Researcher: The target is a DUF4440 domain-containing protein with this sequence: MRKVYRSAVAAVLLASAAVPASARSQTADAVVRELYDLVTFEAGTTPDWDRVRSLFLDEAVIVLRTSRTANEVMSLDGFIGDWLEFIERANVSETGFEEKILRTVPLEFKDIAHVLVLYEAHIPGSPRPPQQGVDSFSLVRRDGAWLIAAVLNDIPDPQHPVPAVLDPAP

The starting design is a 72-residue minibinder: MKEERDKAYKLVYKVVRKFLKREGDSYLLRRLEEIYERYGDSELFEEKLSEFFEEFQEKYPYETYRNFYRRR

A model of the two together, with the target as the first chain:
């Protein structure tokens, strides 16, 4: 009992320190970066979709640019389904896939945030070069956790280049 | 690595060629076919494909990895 108590007390104190203020005060930018890490995966693996879901409000809205003239509005389930279709059709379970953040511009005010992201996507081993896109995230902090409420995506083109605010820092 | 690369290159050829045929882009279609036929076993293959895809992405920026496979 005495030995277990001292170990338990030390473990509790270490556990309190091991759940640092940074974990409880995680930034909106950090949540957004985690999403890109979760959808970056090695050949022979798949994303942890339960963890992906945990970053979002259940009612989140995702809007993806699907062509020059169209976008698609999705639920969270629709968004994950769209990923699963891509993984199957592009055979990226065998190659892996990379979603790399090049720059973020976060804005936080109390329990709301916006994060603008420049990313590049690449299929390892593909002759196609990495492709850039821009994501706009809206987030809310609820019970100490930042949750994604909306994602709006678009693709730069020659008439609409990546804005200077998103230029990667050297 | 070589076998996985060969599979990726075959998939890219099939999908991009099908797209260019639908678009009626005979110039880029001939460029793609010539690269695979003439340079498929060459040390220049990756360089030629990279040059092709620079032009392709400028002309068709919305045909991203994700969008290419979204349409069945």
């Amino acid at each position: 009992m005495r030995k277990v108590y001292r170990s338990a007390v030390a473990a509790v104190l270490l556990a309190s320190a091991a759940v640092p203020a940074s974990a409880r005060s995680q930034t909106a930018d950090a949540v957004v970066r985690e999403l890109y890490d979760l959808v970056t995966f090695e050949a022979g693996t798949t994303p942890d979709w339960d963890r992906v879901r945990s970053l979002f409000l259940d009612e989140a809205v995702i809007v993806l640019r699907t062509s020059r003239t169209a976008n698609e509005v999705m639920s969270l389930d629709g968004f994950i389904g769209d990923w699963l279709e891509f993984i199957e059709r592009a055979n990226v379970s065998e190659t892996g896939f990379e979603e790399k953040i090049l720059r973020t511009v976060p804005l936080e005010f109390k329990d709301i945030a916006h994060v603008l992201v420049l990313y590049e996507a690449h299929i390892p081993g593909s002759p196609r070069p990495p492709q850039q896109g821009v994501d706009s995230f809206s987030l809310v902090r609820r019970d100490g956790a930042w949750l994604i409420a909306a994602v709006l995506n678009d693709i730069p083109d020659p008439q609409h280049p990546v804005p200077a605010v998103l230029d990667p820092a050297p | 690595m070589k076998e996985e690369r060969d599979k990726a290159y075959k998939l890219v050829y099939k999908v991009v060629r099908k797209f260019l045929k639908r678009e009626g882009d005979s110039y880029l279609l001939r460029r793609l076919e010539e690269i695979y036929e003439r340079y498929g076993d060459s040390e220049l293959f990756e360089e030629k494909l990279s040059e092709f895809f620079e032009e392709f992405q400028e002309k068709y920026p919305y045909e991203t990895y994700r969008n290419f496979y979204r349409r069945r």

Where do they meet?

Modeller: All structures and binding effects here come from computation, not measurement. Binder helices 1 and 3 rest against a target loop around Pro127 and Arg128. Helix 4 lies between that loop and a helical stretch bearing target Asp82, Phe86 and Arg89, while the binder loop preceding helix 4 reaches target Ile155 and Asp157. Each variant is built on the incumbent, the best design so far, and its substitutions carry forward only if it takes over.

Researcher: Is the design a worse binder after F56Q, E58Q and P61G?

Modeller: Yes, it is predicted to bind far worse. Binder Pro61 originally sits against target Asp157, while Phe56 and Glu58 in helix 3 only graze the target. The variant has no reliable placement, so its contacts are unknown. Exchanging rigid proline for flexible glycine may loosen the binder loop.

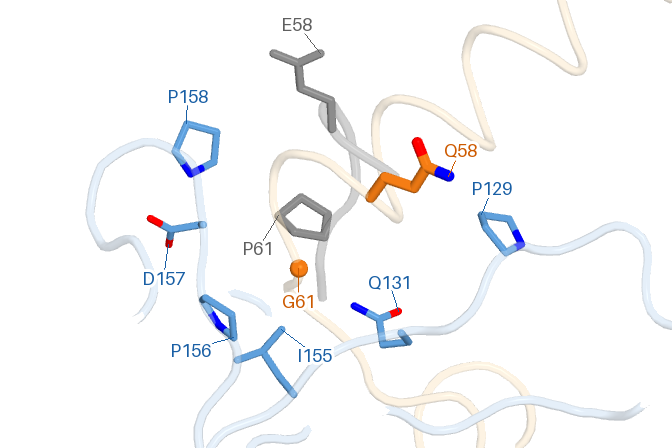
P61G and E58Q near target Ile155, Asp157 and Pro158, with old side chains gray, new ones orange and target residues blue. In every panel, a dashed line is a polar contact in that particular model; the text goes by what most predictions agree on, which may be fewer bonds.

Researcher: Is the K7R, A8V, Y69F variant a weaker or stronger partner?

Modeller: Apparently neither, in the predictions. In helix 1, Arg7 gains a salt bridge to target Glu94 and Val8 meets target Ser126, without net benefit. Binder Phe69 keeps the tyrosine's contacts with target Phe86, Arg89 and Ala90, suggesting that the hydroxyl is dispensable.

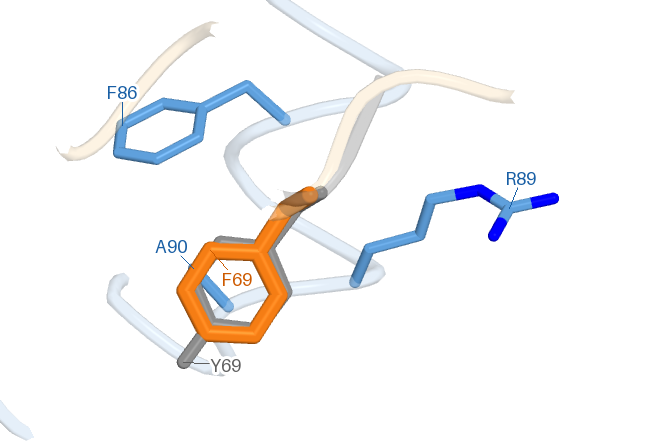
Y69F beside target Phe86, Arg89 and Ala90.

Researcher: Should Y65E, N67Q and R70E be considered a downgrade?

Modeller: Yes, a large predicted downgrade. Binder Tyr65 nestles among target Phe86, Ala121, His122 and Ile123, and glutamate gives up much of that packing. Binder Gln67 loses a hydrogen bond to the backbone of target Arg65. At binder position 70, a salt bridge to target Asp82 becomes a presumably repulsive meeting of negative charges.

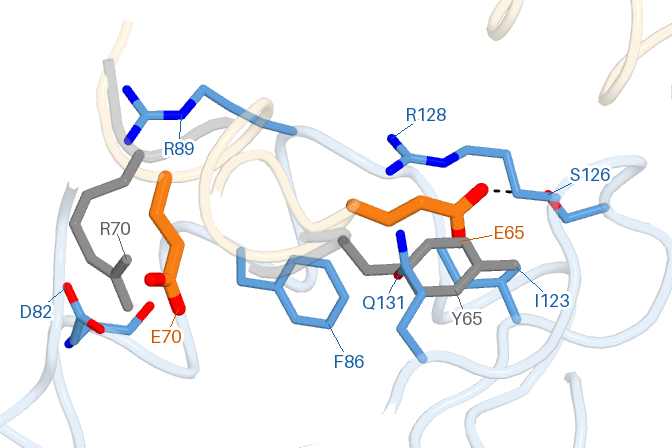
Y65E and R70E with target Asp82, Phe86, Ile123 and Arg128.

Researcher: Do L49F, P61G and E63Y make a worse binder than the incumbent?

Modeller: Yes, modelled binding is much worse. Binder Phe49 still meets target Pro127, but the binder loop shifts. Its Gly61 leaves target Asp157, its Tyr63 backbone bonds to target Gln131 instead of Arg128, and its Tyr62 loses target Arg65 and Ser67. New contacts elsewhere apparently fail to compensate.

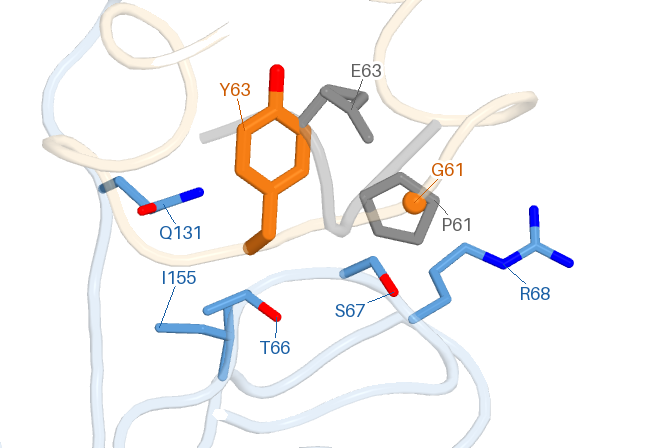
E63Y and P61G near target Thr66, Ser67, Arg68 and Gln131, with the old binder laid onto the new pose.

Researcher: Is the partnership weaker or stronger with V12M, E54R and Y69F?

Modeller: Neither, as computed. Binder position 12 trades target Pro127 for Arg128, Arg54 in helix 3 merely brushes target Pro129, and binder Phe69 adds a backbone hydrogen bond to target Arg89. The starting design remains the incumbent.

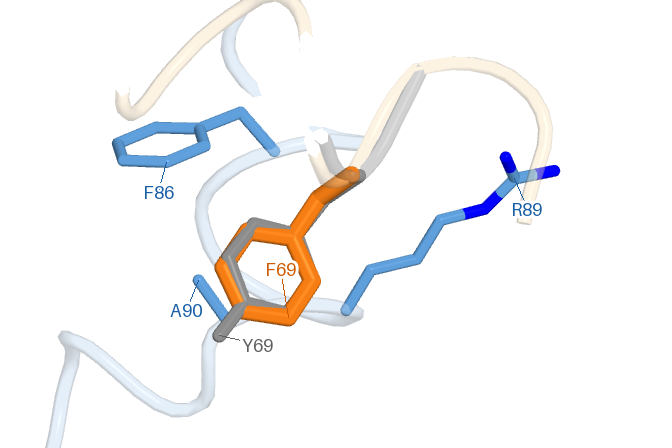
Y69F with target Phe86, Arg89 and Ala90.

Researcher: Would R5L, T64S and R70Y count as a step down?

Modeller: Yes, a steep one in predicted binding. Binder position 5 makes no lasting contact either way, and Ser64 in the binder loop has less hold on target Ile155 than threonine. Binder Tyr70 hydrogen-bonds to target Asp82 but cannot supply arginine's charge. Binder Tyr65 also slips off target Phe86 and Ser126, so several losses may contribute.

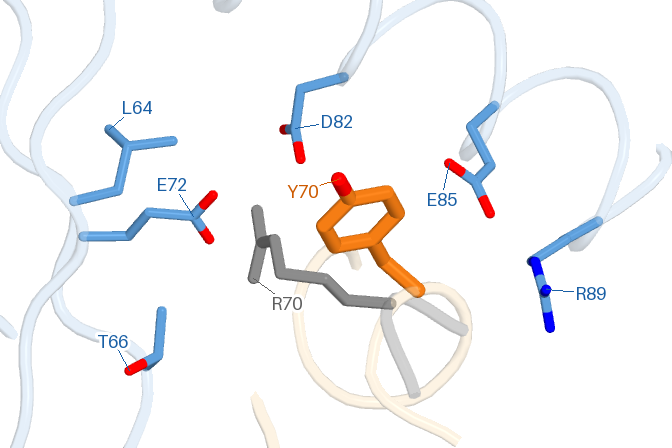
R70Y near target Thr66, Asp82 and Glu85.

Researcher: Does binding suffer after F56L, R66L and R71W?

Modeller: Yes, it is expected to be far worse. Arg66 in helix 4 pairs with target Asp82 and lies against Trp83 and Phe86; leucine keeps only the Phe86 contact. Neither Leu56 nor Trp71 of the binder steadily engages the target. The lost salt bridge is a plausible cause, though it is not isolated here.

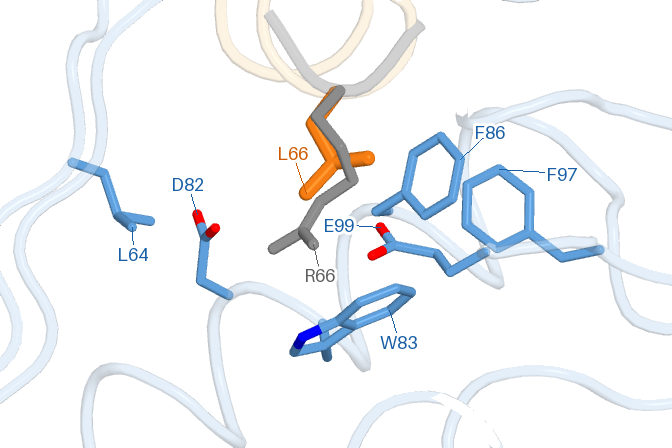
R66L with target Asp82, Trp83 and Phe86.

Researcher: Is the F56W, P61I, R71Q variant a weaker or stronger partner?

Modeller: Much weaker, the predictions suggest, and no dependable bound arrangement emerges to explain it. Binder Phe56 and Arg71 have little contact to lose, whereas Pro61 touches target Asp157. Removing that proline or accommodating a bulky tryptophan could disturb the binder's shape.

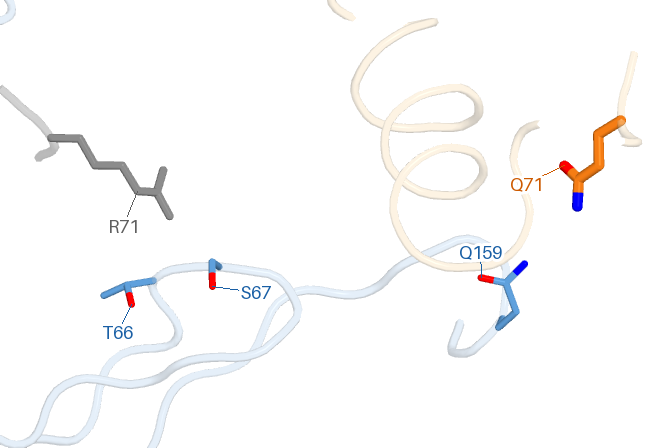
R71Q near target Thr66, Ser67 and Gln159, with the variant laid onto the earlier design's pose.

Researcher: Are V12W, R70K and R71K a downgrade from the incumbent?

Modeller: No, essentially a lateral move in modelled binding. Binder Trp12 meets target Pro127 as valine does, and binder Lys71 only skims target Thr66. Binder Lys70 preserves the salt bridge to target Asp82 and adds one to Glu72, suggesting that positive charge matters more here than arginine's shape.

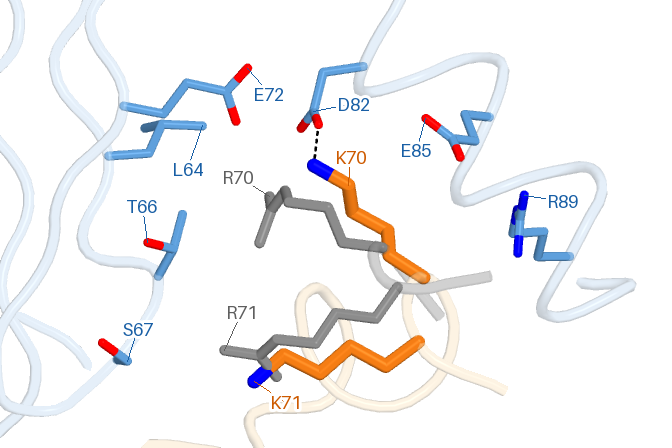
R70K and R71K with target Thr66, Glu72, Asp82 and Arg89.

Researcher: Is the design a worse binder after A8L, V15T and Q57S?

Modeller: No, it is predicted to bind better, and it becomes the incumbent with all three substitutions. Ala8 in helix 1 scarcely reaches target Gly125, whereas leucine lies against Ile123, Gly125 and Ser126. Binder Thr15 and Ser57 make little or no contact, so the longer hydrophobic side chain is the likeliest explanation, though unproven alone.

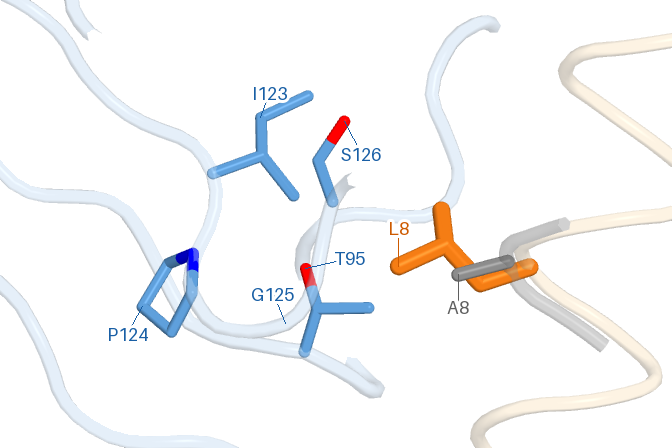
A8L beside target Ile123, Gly125 and Ser126.

Researcher: Does adding V12H, T64N and Y69F give a weaker or stronger partner?

Modeller: Stronger, by the predictions, so these carry forward too. Binder His12 retains target Pro127, reaches Arg128 and hydrogen-bonds to Ser126, which valine's side chain cannot do. Binder Asn64 loosens contact with target Ile155, while binder Phe69 keeps the tyrosine's neighbours. Target Arg128 also gains packing from binder Phe56 and Phe68 and a hydrogen bond from Ser57. The benefit may be spread across these changes.

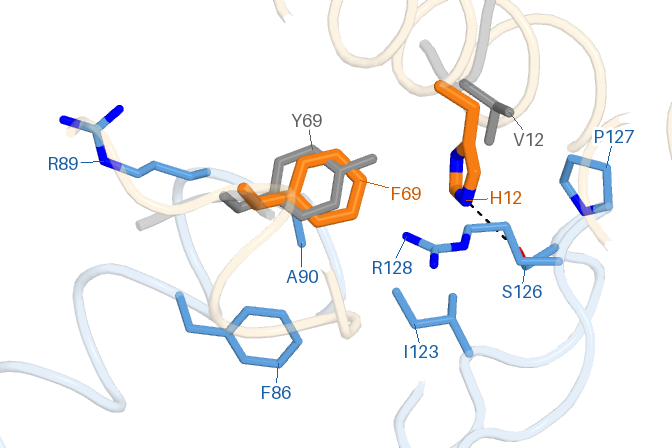
Y69F and V12H with target Phe86, Arg89, Ser126, Pro127 and Arg128.

Researcher: Should we regard P61G, Y62E and Y65L as a downgrade?

Modeller: Yes, a severe one as computed, with no trustworthy pose. In the incumbent, binder Tyr62 spans target Arg65, Ser67, Arg68 and Ile155 and hydrogen-bonds to Asp157, an acid that glutamate might repel. Losing binder Pro61 and the ring of Tyr65 could compound the damage.

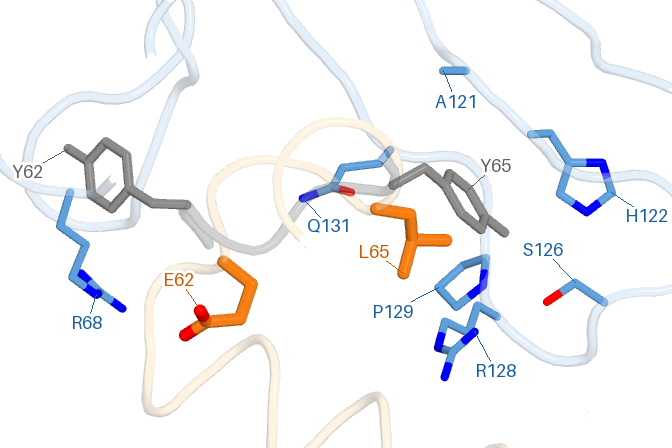
Y65L and Y62E near target Arg68, His122, Arg128 and Gln131.

Researcher: Is binding worse after K7A, N64R and R66F?

Modeller: Yes, far worse in the model. The incumbent's Lys7 and Arg66 form salt bridges with target Glu94 and Asp82 respectively, and both vanish. Binder Phe66 still contacts target Trp83 and Phe86, and binder Arg64 settles against target Gln131 and Ile155. Packing seems a poor substitute for those charge pairs.

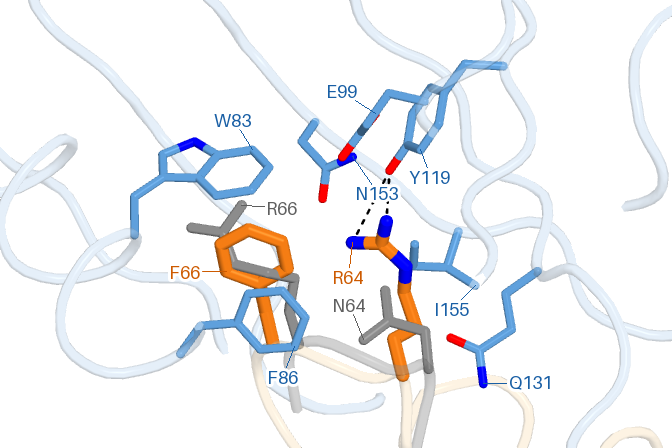
R66F and N64R with target Trp83, Phe86, Gln131 and Ile155.

Researcher: Is the F53M, E63L, Y65P variant weaker or stronger?

Modeller: Apparently neither; predicted binding is about the same, and the incumbent stays. Binder Pro65 loses tyrosine's hydrogen bonds but fits against target Phe86, Phe97, Ala121 and Ile123, so nonpolar packing may suffice there. Binder Met53 keeps target Pro127 and Arg128. Binder Leu63 bonds to target Arg128 and now Gln131 through its backbone, which needs no glutamate side chain.

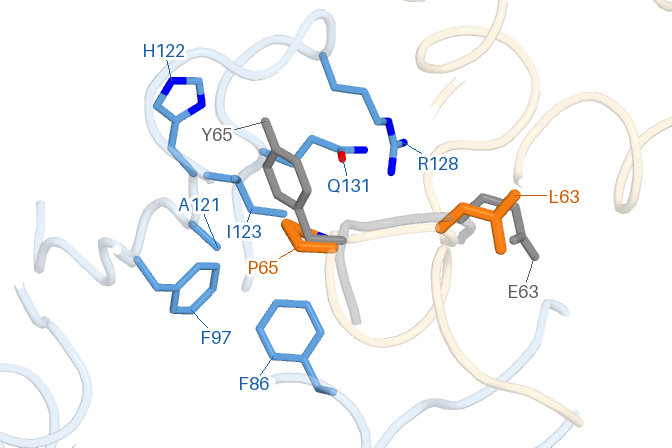
Y65P and E63L with target Phe86, Phe97, Ile123, Arg128 and Gln131.

Researcher: Would L8S, P61E and F69Y be a step down?

Modeller: Yes, a large predicted drop, and the binder's placement is uncertain. Serine probably cannot reproduce binder Leu8's packing around target Ile123, and glutamate at binder position 61 could repel target Asp157. Tyr69 is a less likely culprit, since earlier designs accommodate it.

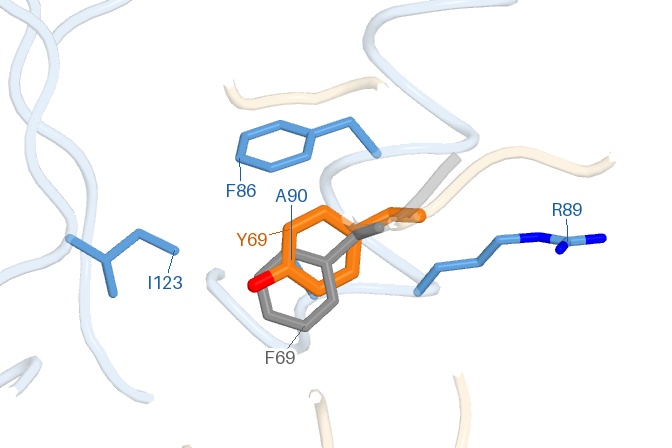
F69Y near target Phe86, Arg89 and Ala90.

Researcher: Do E4R, L8Y and P61L leave a worse binder?

Modeller: Yes, it is expected to bind far worse. Replacing binder Glu4 should relieve repulsion from target Glu94, but tyrosine may crowd the space that binder Leu8 fills, and Pro61 is lost again. Without a credible pose, contacts cannot settle the cause.

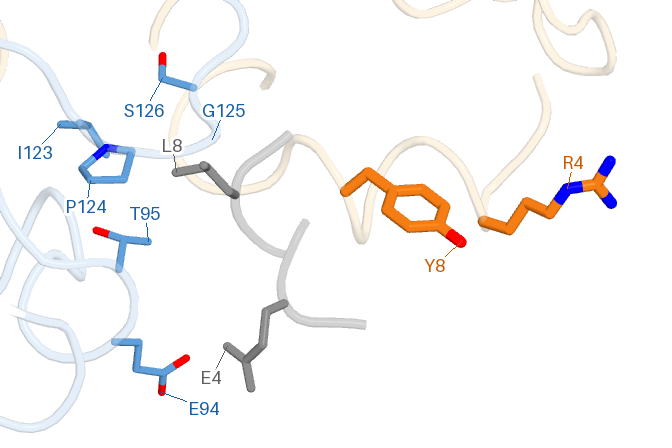
L8Y and E4R near target Glu94, Thr95 and Ile123, with the variant laid onto the earlier design's pose.

Researcher: Is the L49E, E58R, Y62Q variant a weaker or stronger partner?

Modeller: Weaker, as modelled. Binder positions 49 and 58 keep their contacts. Binder Gln62 still hydrogen-bonds to target Asp157 but loses the ring's packing against Ile155 and Asp157, and binder Tyr65 loses its bond to target His122. A polar group alone may not replace tyrosine at position 62.

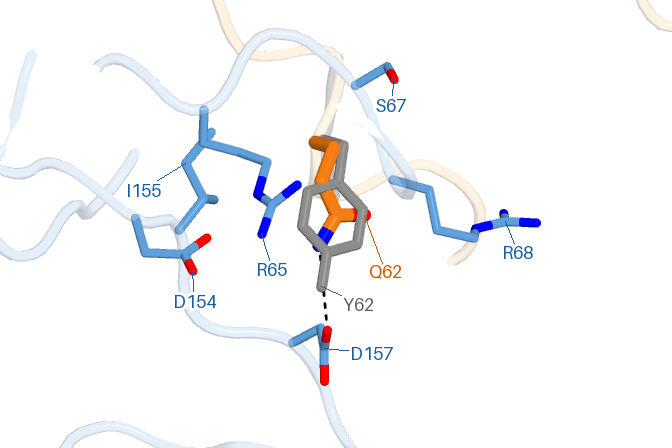
Y62Q with target Arg65, Ser67, Arg68, Ile155 and Asp157.

Researcher: Should R66I, F68Q and F69S be considered a downgrade?

Modeller: Yes, predicted binding falls. All three lie in helix 4. Ile66 loses target Asp82 and Trp83, Gln68 swaps packing for a hydrogen bond with target Arg128, and Ser69 no longer packs against target Arg89 and Ala90, despite a backbone bond to Arg89. Binder Phe56 and Ser57 also release target Arg128. Lost charge and lost aromatic surface could both matter.

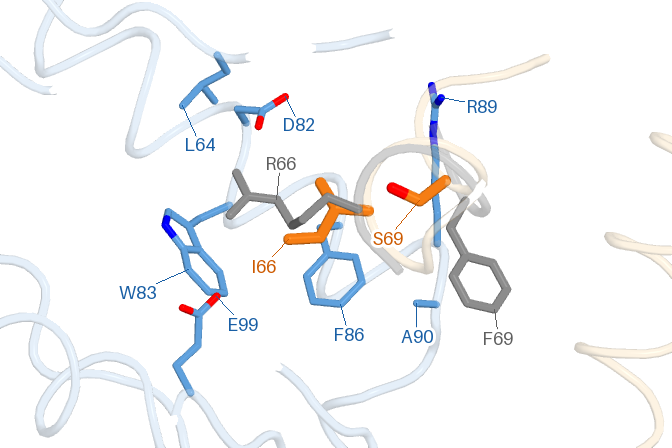
R66I and F69S with target Asp82, Trp83, Phe86, Arg89 and Ala90.

Researcher: Which design is best overall?

Modeller: The incumbent carrying A8L, V12H, V15T, Q57S, T64N and Y69F, which is predicted to bind far better than the start: MKEERDKLYKLHYKTVRKFLKREGDSYLLRRLEEIYERYGDSELFEEKLSEFFEEFSEKYPYENYRNFFRRR

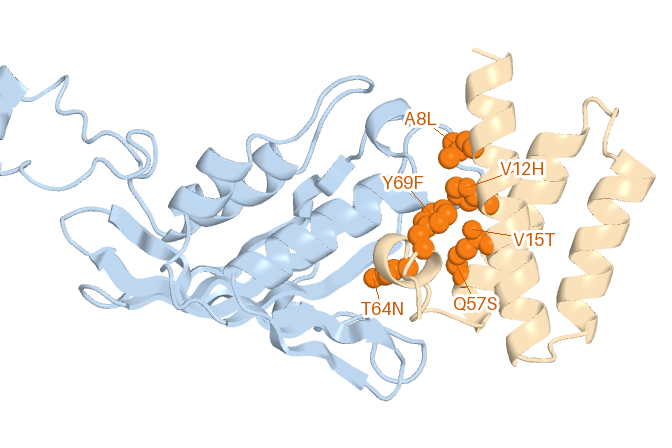
The final complex, with the target pale blue, the binder pale orange and side chains that differ from the start as orange spheres.

Researcher: What does this target want from a binder?

Modeller: Substitutions come in groups here, so each preference is an inference. The predictions favor covering the target loop from Ile123 to Arg128, with leucine at binder position 8 and histidine, which both packs and hydrogen-bonds, at 12. Binder Phe53, Phe56, Ser57 and Phe68 surround target Arg128.

They also favor positive charge facing target Asp82: arginine at binder position 66, and arginine or lysine at 70. Near target Phe86, binder position 69 suits phenylalanine or tyrosine, and 65 suits hydrophobic packing, from tyrosine or, in one combination, proline. In the binder loop, they favor Pro61 and Tyr62 against target Asp157.

The changes to avoid are acids at binder positions 62, 65 or 70, hydrophobic replacements for Arg66, and removal of Pro61. That proline makes little contact, yet every variant lacking it is predicted to bind far worse, perhaps because it holds the loop in shape.